# Mutating a nanobody against plasmid replication protein RepB

The starting design was a 115-residue nanobody (VHH) that had no reliably modelled position on its target, the plasmid replication protein RepB from Gammaproteobacteria. All structures and changes in binding described here were computed, not measured.

Target sequence, possibly a single domain of RepB: MSGVVFHQVKEGEFRRLAETRTMTKLIAQESKLHPNKFHLVGIDSGKGIAYAIRHGRTSDLRVWRLDILVNQVRDMGFENIEVQLINKTHA

Starting nanobody: QLQLVESGGGLVQAGGSMRLSCAASRNVEYYLVGWHRQAPGKQRELVAKIFFEGPEYADSVKGRFTISRDNTKNTVYLQMNSLKVEDTAVYYCAATDFLTKESYWGQGTQVTVSS

Computed backbone of the complex, before any changes:
Amino acid sequence: MSGVVFHQVKEGEFRRLAETRTMTKLIAQESKLHPNKFHLVGIDSGKGIAYAIRHGRTSDLRVWRLDILVNQVRDMGFENIEVQLINKTHA
Amino acid sequence: QLQLVESGGGLVQAGGSMRLSCAASRNVEYYLVGWHRQAPGKQRELVAKIFFEGPEYADSVKGRFTISRDNTKNTVYLQMNSLKVEDTAVYYCAATDFLTKESYWGQGTQVTVSS
Repeated sequence: MSGVVFHQVKEGEFRRLAETRTMTKLIAQESKLHPNKFHLVGIDSGKGIAYAIRHGRTSDLRVWRLDILVNQVRDMGFENIEVQLINKTHA
Repeated sequence: QLQLVESGGGLVQAGGSMRLSCAASRNVEYYLVGWHRQAPGKQRELVAKIFFEGPEYADSVKGRFTISRDNTKNTVYLQMNSLKVEDTAVYYCAATDFLTKESYWGQGTQVTVSS
């Protein structure tokens, strides 16, 4: 049995998947490491595949301020995005 | 903390059917949710998992078990058909944040299949 299907892709590939509507849902996921910044995540809901944008030569996922991220989502032709905030950990 | 509570286990004859439920304390739409089982003297194994509408199954249960989710009820189901004695185990629900890989587990529910 394979694990979670999660692909870290470069921005260009992410944009192609979004523009062809291979991804049907976009999510701004709050980063645990970078306060007030978000990862852009795309979901192929029918196949249960998630995509996120990696930083250049590293495996780190890119982050943006939400206002900047929204402009990218609009440029990809999406009219909405869901924002997922970090769940607090109880002591 | 995300809490998961399994229910629906019990005693069933071989060839029968049973549905397990995993009730989450909050929305798990963006989690990978899976059912695992542990038979006596065996290691825990993944049985089925689902992320959005993409289910996956262990070979031993493919065609007999169906995982599904109802996000309006924060619940994930495992429909088990054509049950065999070897399906006897404690079944655990687990939810994993696909990005951070944090996992949360239920307490388990016993399924006993009699011949």

Residues are numbered sequentially along each chain, not by an antibody scheme. Each candidate was compared with its parent sequence, the best design up to that point.

## F98I+L99I

According to the prediction, F98I+L99I made the binder worse at holding the target. Both mutations put β-branched isoleucine into CDR3, the third binding loop. Neither design could be placed reliably, so no contact explained the difference, and the starting design was kept.

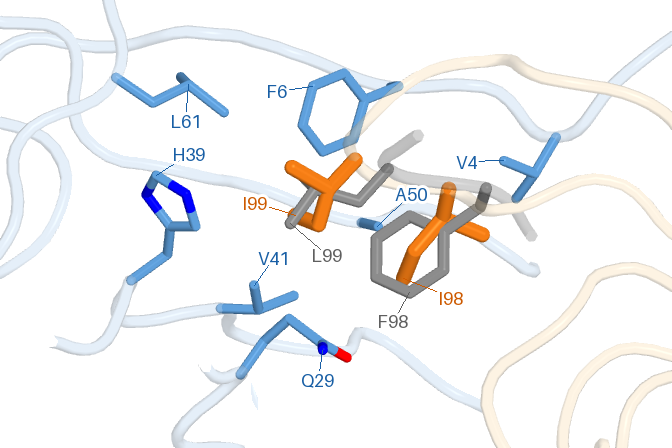
F98I+L99I near target Phe6, Val41 and Leu61, with old side chains gray, new ones orange and target residues blue. Throughout, dashed lines are the polar contacts of just the one model drawn; the text follows the consensus of the predictions, so the two can differ.

## R26G+A58L

The R26G+A58L mutant looked like a step backward in the model. It removed a positive charge from CDR1 and enlarged a small side chain in CDR2. Again there was no dependable complex to interpret, and the mutations were dropped.

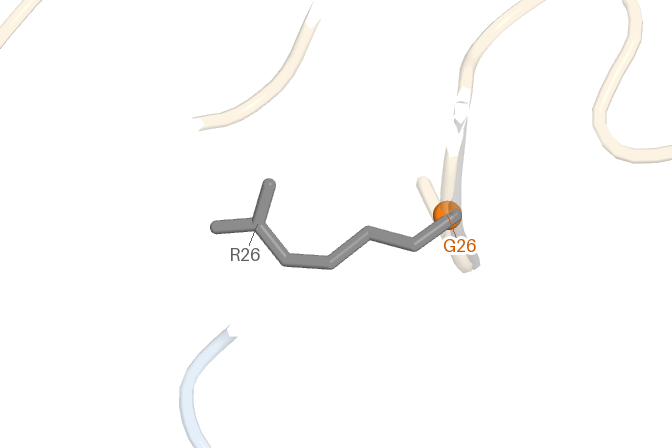
R26G, with the old binder laid onto the new pose and no target residue near enough to draw.

## E56D+Y57I

The binder carrying E56D+Y57I was predicted to far outperform the parent sequence. A well-defined complex appeared, with CDR2 against the target's N-terminus. Binder Asp56 rested on target Met1 and hydrogen-bonded to the Ser2 side chain and the backbones of Ser2 and Gly3, while binder Ile57 only grazed Met1.

Aspartate is one methylene shorter than glutamate and may have positioned its carboxylate better, although removing the bulky tyrosine could also have mattered. Both mutations were carried forward.

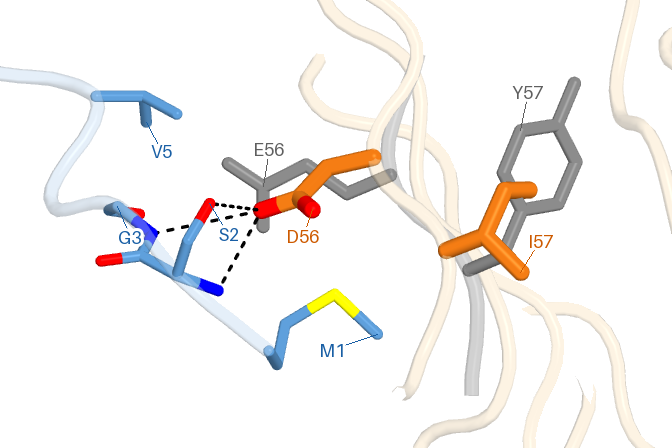
E56D+Y57I beside target Met1, Ser2, Gly3 and Val5.

## Y30F+K49R

With Y30F+K49R in place, predicted engagement of the target was far worse. In the parent sequence, binder Tyr30 lay against target Ile27 and Gln84 and hydrogen-bonded to Glu82. Binder Lys49 contacted target Met1 and bonded to the Gly3 backbone. Phenylalanine lacks the hydroxyl and arginine has a bulkier charged tip, so either could explain why this rejected candidate had no settled pose.

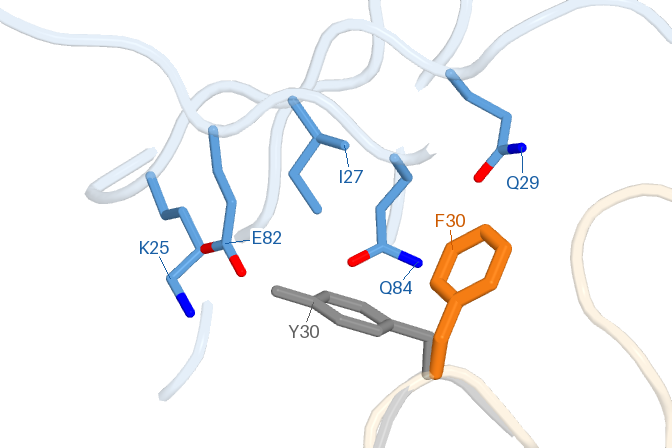
Y30F laid onto the earlier design's pose, near target Ile27, Glu82 and Gln84.

## F51Y+D56N

What F51Y+D56N did to computed binding was reduce it sharply, leaving the pose uncertain. Binder Phe51 had occupied a nonpolar patch formed by target Val5, Gly48, Ile49 and Ala50, where a hydroxyl might be costly to bury. Asparagine also removed the charge of binder Asp56, possibly weakening its bonds to the target's N-terminus. Neither mutation was kept.

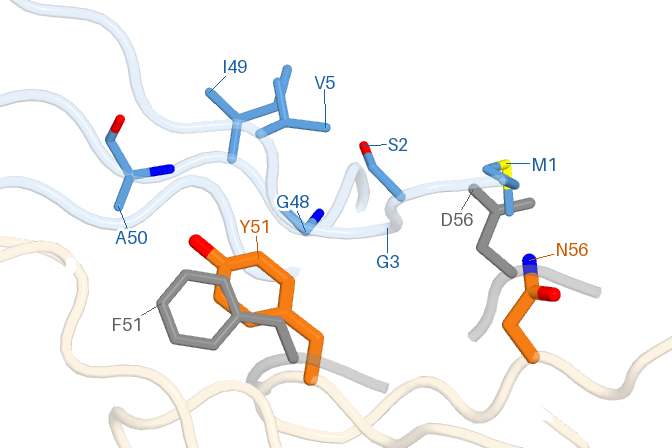
F51Y+D56N with target Met1, Ser2, Gly3, Val5 and Ala50.

## F52V+D56E

According to the prediction, F52V+D56E left the binder much worse at holding the target. Valine offered less surface than binder Phe52, which had covered target Ile43 and Ser45, and glutamate may have overshot the hydrogen bonds to target Ser2 and Gly3. No clear complex remained, and the parent sequence stood.

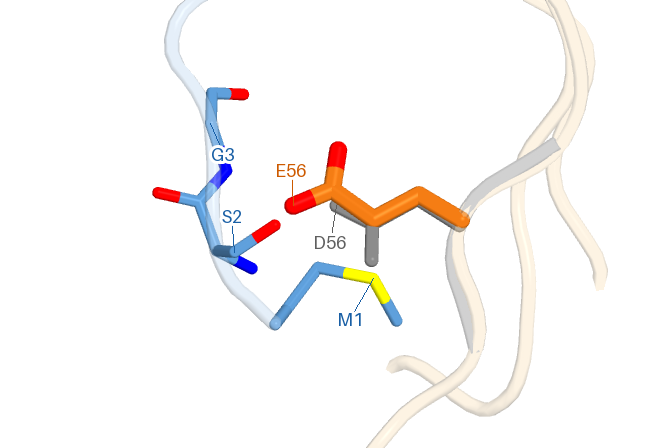
D56E laid onto the earlier design's pose, beside target Met1, Ser2 and Gly3.

## D56R+A58I

The D56R+A58I mutant looked like a large step backward in the model and was discarded. Binder Ala58 had only brushed target Met1, whereas binder Asp56 had bonded to target Ser2 and Gly3. Long, positive arginine cannot accept hydrogen bonds as aspartate does, making it the likelier, though unisolated, reason the pose became unreliable.

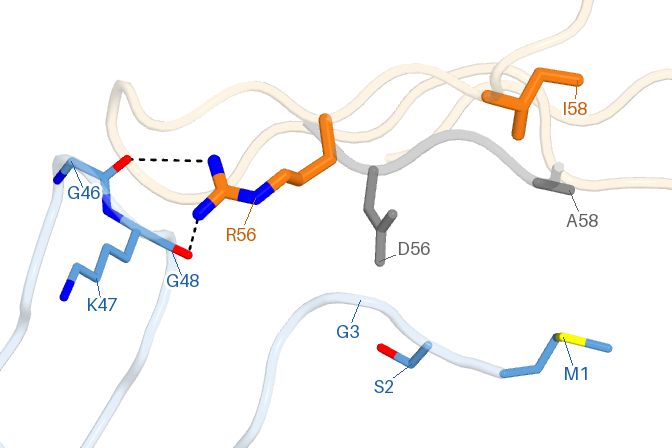
D56R+A58I near target Met1, Ser2, Gly3 and Lys47.

## F52N+F98M

The F52N+F98M binder was computed to fall far short of the parent sequence. Two aromatic rings went at once: binder Phe52 from target Ile43 and Ser45, and binder Phe98 from target Phe6, Val41 and Ala50. Reduced nonpolar packing plausibly explained the lack of a defined pose, and the pair was dropped.

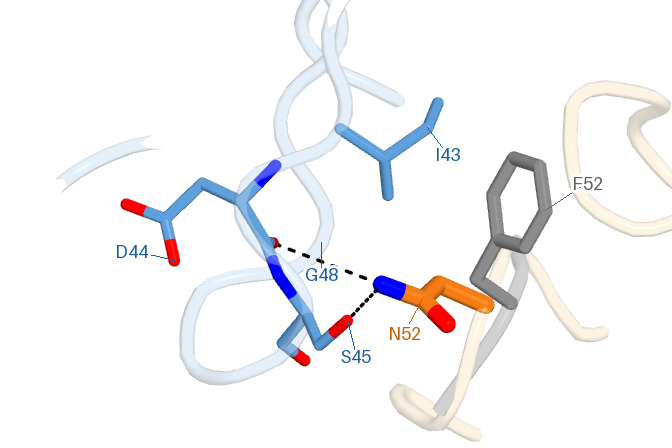
F52N near target Ile43, Asp44, Ser45 and Gly48.

## F52V+G54N

With F52V+G54N in place, the target was engaged less well in the prediction, although the complex stayed defined. Binder Val52 still met target Ile43 and Ser45, and binder Asn54 leaned on target Lys47 and Gly48, which glycine had only skimmed. In CDR1, Tyr30 gained target Lys25 and Ile43 but lost Gln84 and its bond to Glu82, and binder Glu29 lost its salt bridge to target Lys25.

Those polar losses may have outweighed the added packing. The candidate was not kept, but its tolerance of valine pointed to D56E as the larger problem in F52V+D56E.

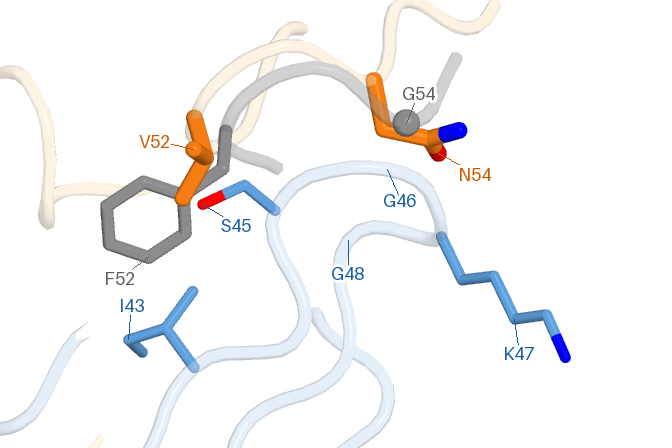
F52V+G54N beside target Ile43, Ser45, Lys47 and Gly48.

## F98I+L99I on the E56D+Y57I background

What F98I+L99I did to predicted binding this time was improve it. Binder Ile98 touched target Val5, Phe6 and Ala50 only lightly, giving up phenylalanine's closer packing. Binder Ile99 kept leucine's contact with target Phe6 and exchanged Gln29 for Leu61. In CDR2, Phe51 gained target Ile43 and Glu53 gained target Gly46, while Asp56 lost its bond to the target's Ser2 side chain.

The pair joined the parent sequence. It had hurt the starting design, so its value depended on context, perhaps on CDR2 being seated first.

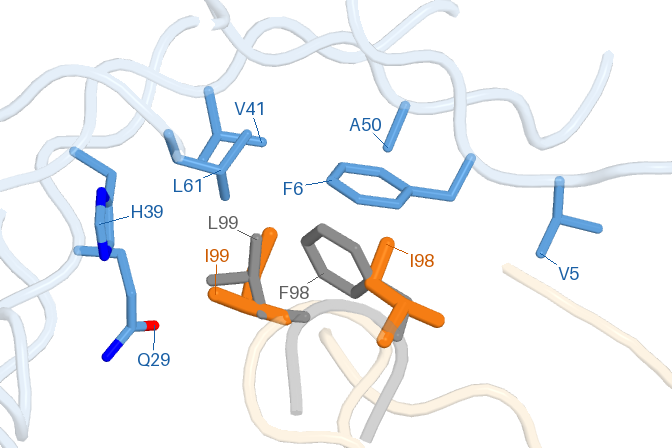
F98I+L99I among target Val5, Phe6, Gln29, Ala50 and Leu61.

## V28I+I57Y

According to the prediction, V28I+I57Y made the binder far worse at holding the target, and it was rejected. Binder Val28 had made no lasting contact and binder Ile57 had scarcely reached target Met1, so contacts did not explain the loss of a clear pose. Tyr57 had, however, also been present in the unplaced starting design.

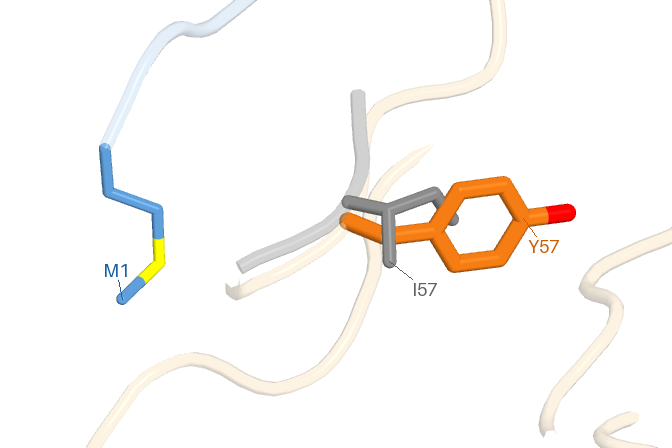
I57Y beside target Met1.

## E53Q+I98F

The E53Q+I98F mutant looked like a major setback in the model, with no trustworthy pose. Binder Glu53 had touched target Gly46 and paired backbone to backbone with Ser45, a bond glutamine could also make. Phenylalanine, replacing the lightly engaged binder Ile98, had fitted earlier beside Leu99. The cause therefore remained unclear, and the parent sequence stood.

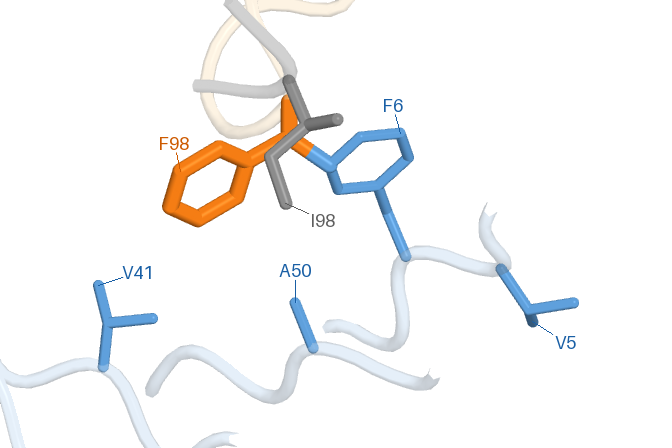
I98F near target Val5, Phe6, Val41 and Ala50.

## L32F+K49P

The L32F+K49P binder was predicted to underperform the parent sequence severely. Binder Leu32 had rested on target Val5, where a ring might crowd the interface. Proline removed the binder lysine that reached target Met1 and Gly3, and may have distorted its own strand. The candidate could not be placed reliably and was dropped.

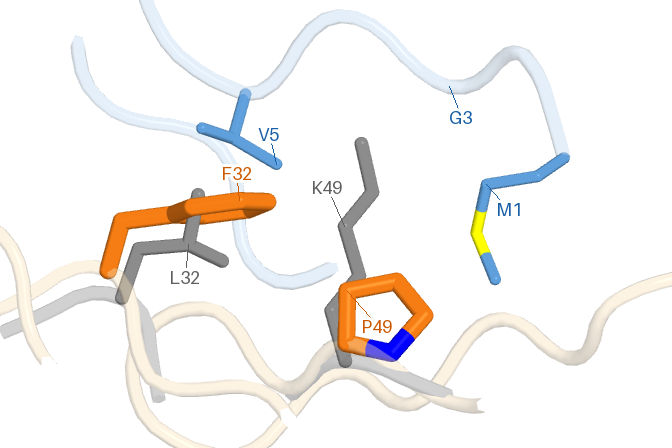
L32F+K49P laid onto the earlier design's pose, near target Met1, Gly3 and Val5.

## Y30A+F52S

With Y30A+F52S in place, modelled engagement was far poorer and the pose undefined. Binder Tyr30 had spanned target Lys25, Ile27, Glu82 and Gln84, and binder Phe52 had covered target Ile43 and Ser45. Alanine and serine were probably too small to replace those surfaces, and neither was kept.

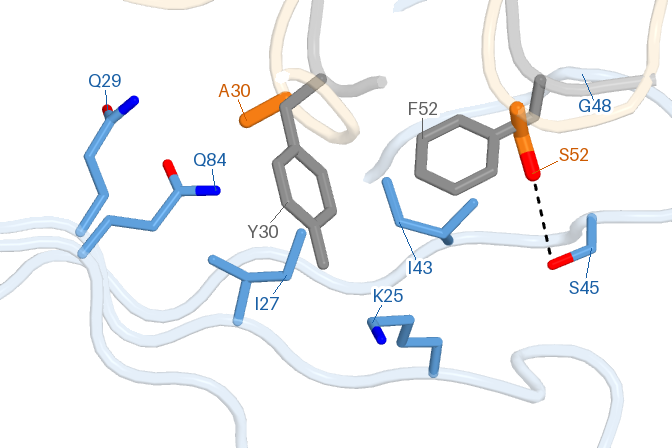
Y30A+F52S with target Lys25, Ile27, Ile43, Ser45 and Gln84.

## D56Y+K101N

What D56Y+K101N did to expected binding was reduce it greatly, and the pair was discarded. Binder Lys101 had made only glancing contact with target Phe6, so suspicion fell on the bulky ring replacing binder Asp56 beside target Met1, Ser2 and Gly3. As with every other replacement of this aspartate, no settled complex emerged.

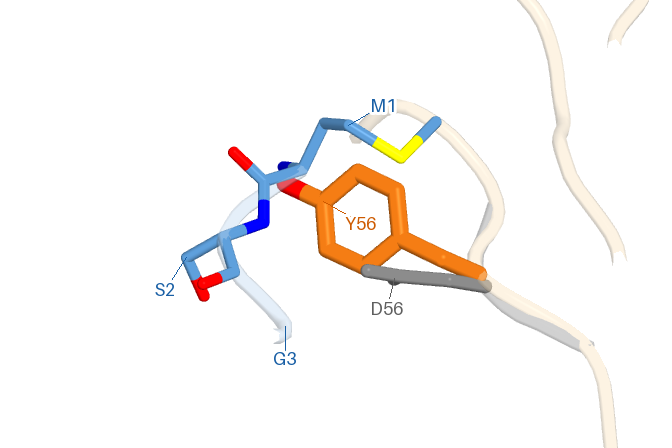
D56Y laid onto the earlier design's pose, beside target Met1, Ser2 and Gly3.

## R26S+E53N

According to the prediction, R26S+E53N greatly weakened the binder's hold and left its position uncertain. Binder Arg26 had no steady target partner, while binder Glu53 had lain along target Ser45 and Gly46. This rejected candidate, like E53Q+I98F, neutralized Glu53, hinting that its charge mattered, although no salt bridge supported that reading.

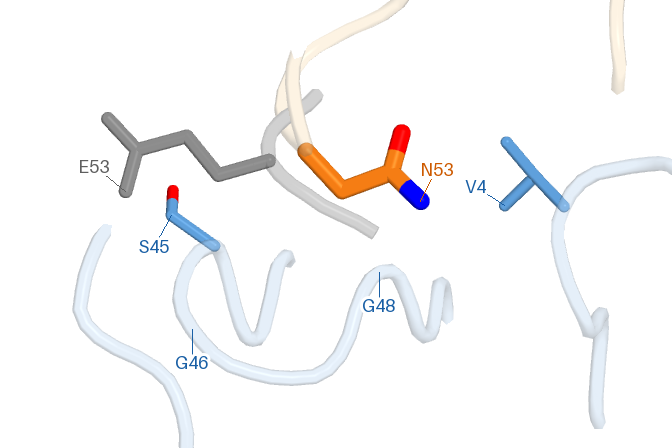
E53N near target Val4, Ser45, Gly46 and Gly48.

## R26E+K49V

The R26E+K49V binder was computed to perform far below the parent sequence, which was retained. The charge reversal at binder position 26 removed no stable contact, but valine could not reproduce the hydrogen bond from binder Lys49 to the target's Gly3 backbone. That loss may explain why no dependable pose was found.

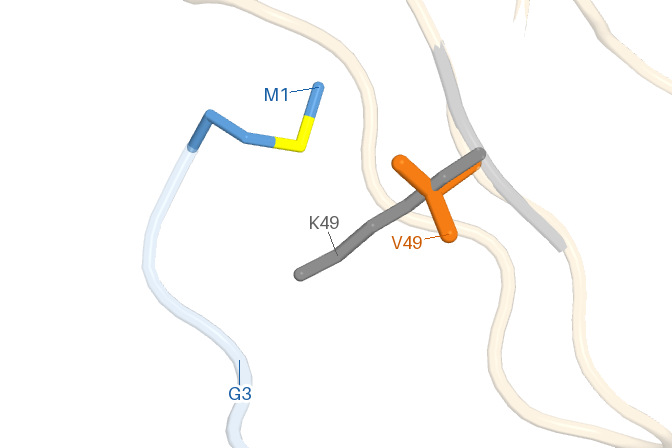
K49V laid onto the earlier design's pose, near target Met1 and Gly3.

## E29G+Y30T

With E29G+Y30T in place, the target was predicted to be engaged far less well, with no clear pose. Glycine removed a possible repulsion between binder Glu29 and target Glu82, but also the salt bridge to target Lys25. Threonine kept a hydroxyl at binder position 30, yet probably lacked tyrosine's reach and breadth. Both were dropped.

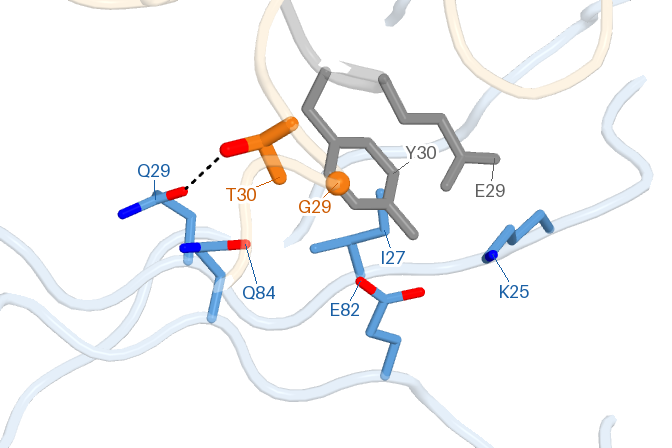
E29G+Y30T near target Lys25, Ile27, Glu82 and Gln84.

## V28I+D97N

What V28I+D97N did to predicted binding was improve it, and both mutations were kept. Binder Asp97 had lacked a steady partner, whereas Asn97 hydrogen-bonded to target Gln29, perhaps because an amide can donate as well as accept. Binder Phe52 gained target Lys25, and binder Ile99 gained target His39 and Val41. Binder Glu29 lost its salt bridge, and binder Leu32 left target Val5.

Binder Ile28, like valine, made no stable target contact. Its tolerance here suggested that I57Y had caused the drop in V28I+I57Y.

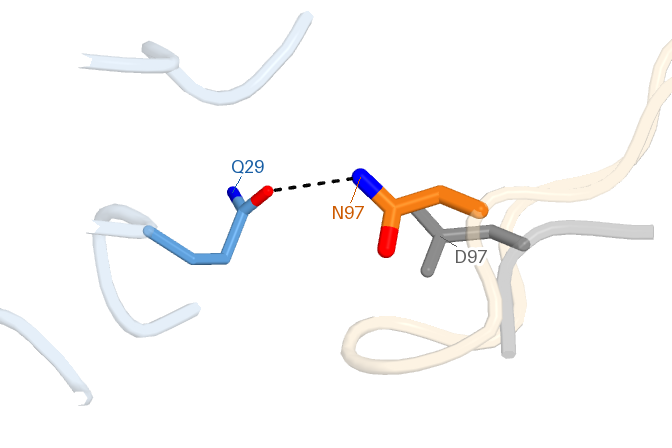
D97N beside target Gln29.

## The final design and what RepB asks of a binder

The best design carried V28I+E56D+Y57I+D97N+F98I+I99 in place of Leu99. It had a well-defined modelled interface and was predicted to bind far better than the start.

Final nanobody: QLQLVESGGGLVQAGGSMRLSCAASRNIEYYLVGWHRQAPGKQRELVAKIFFEGPDIADSVKGRFTISRDNTKNTVYLQMNSLKVEDTAVYYCAATNIITKESYWGQGTQVTVSS

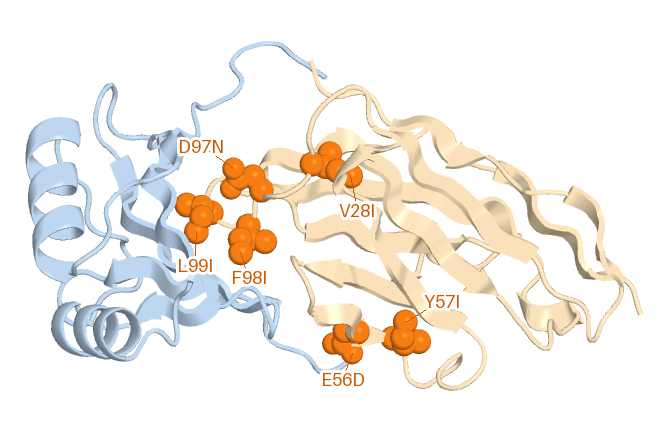
The final complex, with the target pale blue, the binder pale orange and side chains that differ from the start as orange spheres.

The predictions favored a polar grip on the target's N-terminus, with binder Lys49 and Asp56 touching target Met1 and bonding to the Gly3 backbone. Binder Leu46, in the framework, also met Met1, and every well-defined complex had isoleucine at binder position 57.

They also favored aromatic cover on the target's strands: binder Tyr30 over target Lys25, Ile27, Glu82 and Gln84, and binder Phe51 and Phe52 around target Ile43, with the neighboring Glu53 pairing with the target's Ser45 backbone. Once CDR2 was seated, CDR3 did best with an amide at 97 facing target Gln29 and isoleucines at 98 and 99 against target Phe6. Binder Thr100 and Tyr104 added contacts but were never varied.

The predictions disfavored candidates that replaced binder Lys49 or Asp56, altered the aromatics at 30, 51 or 52, neutralized Glu53 or restored Tyr57. Because mutations always came in pairs, each of these single-position preferences remains an inference.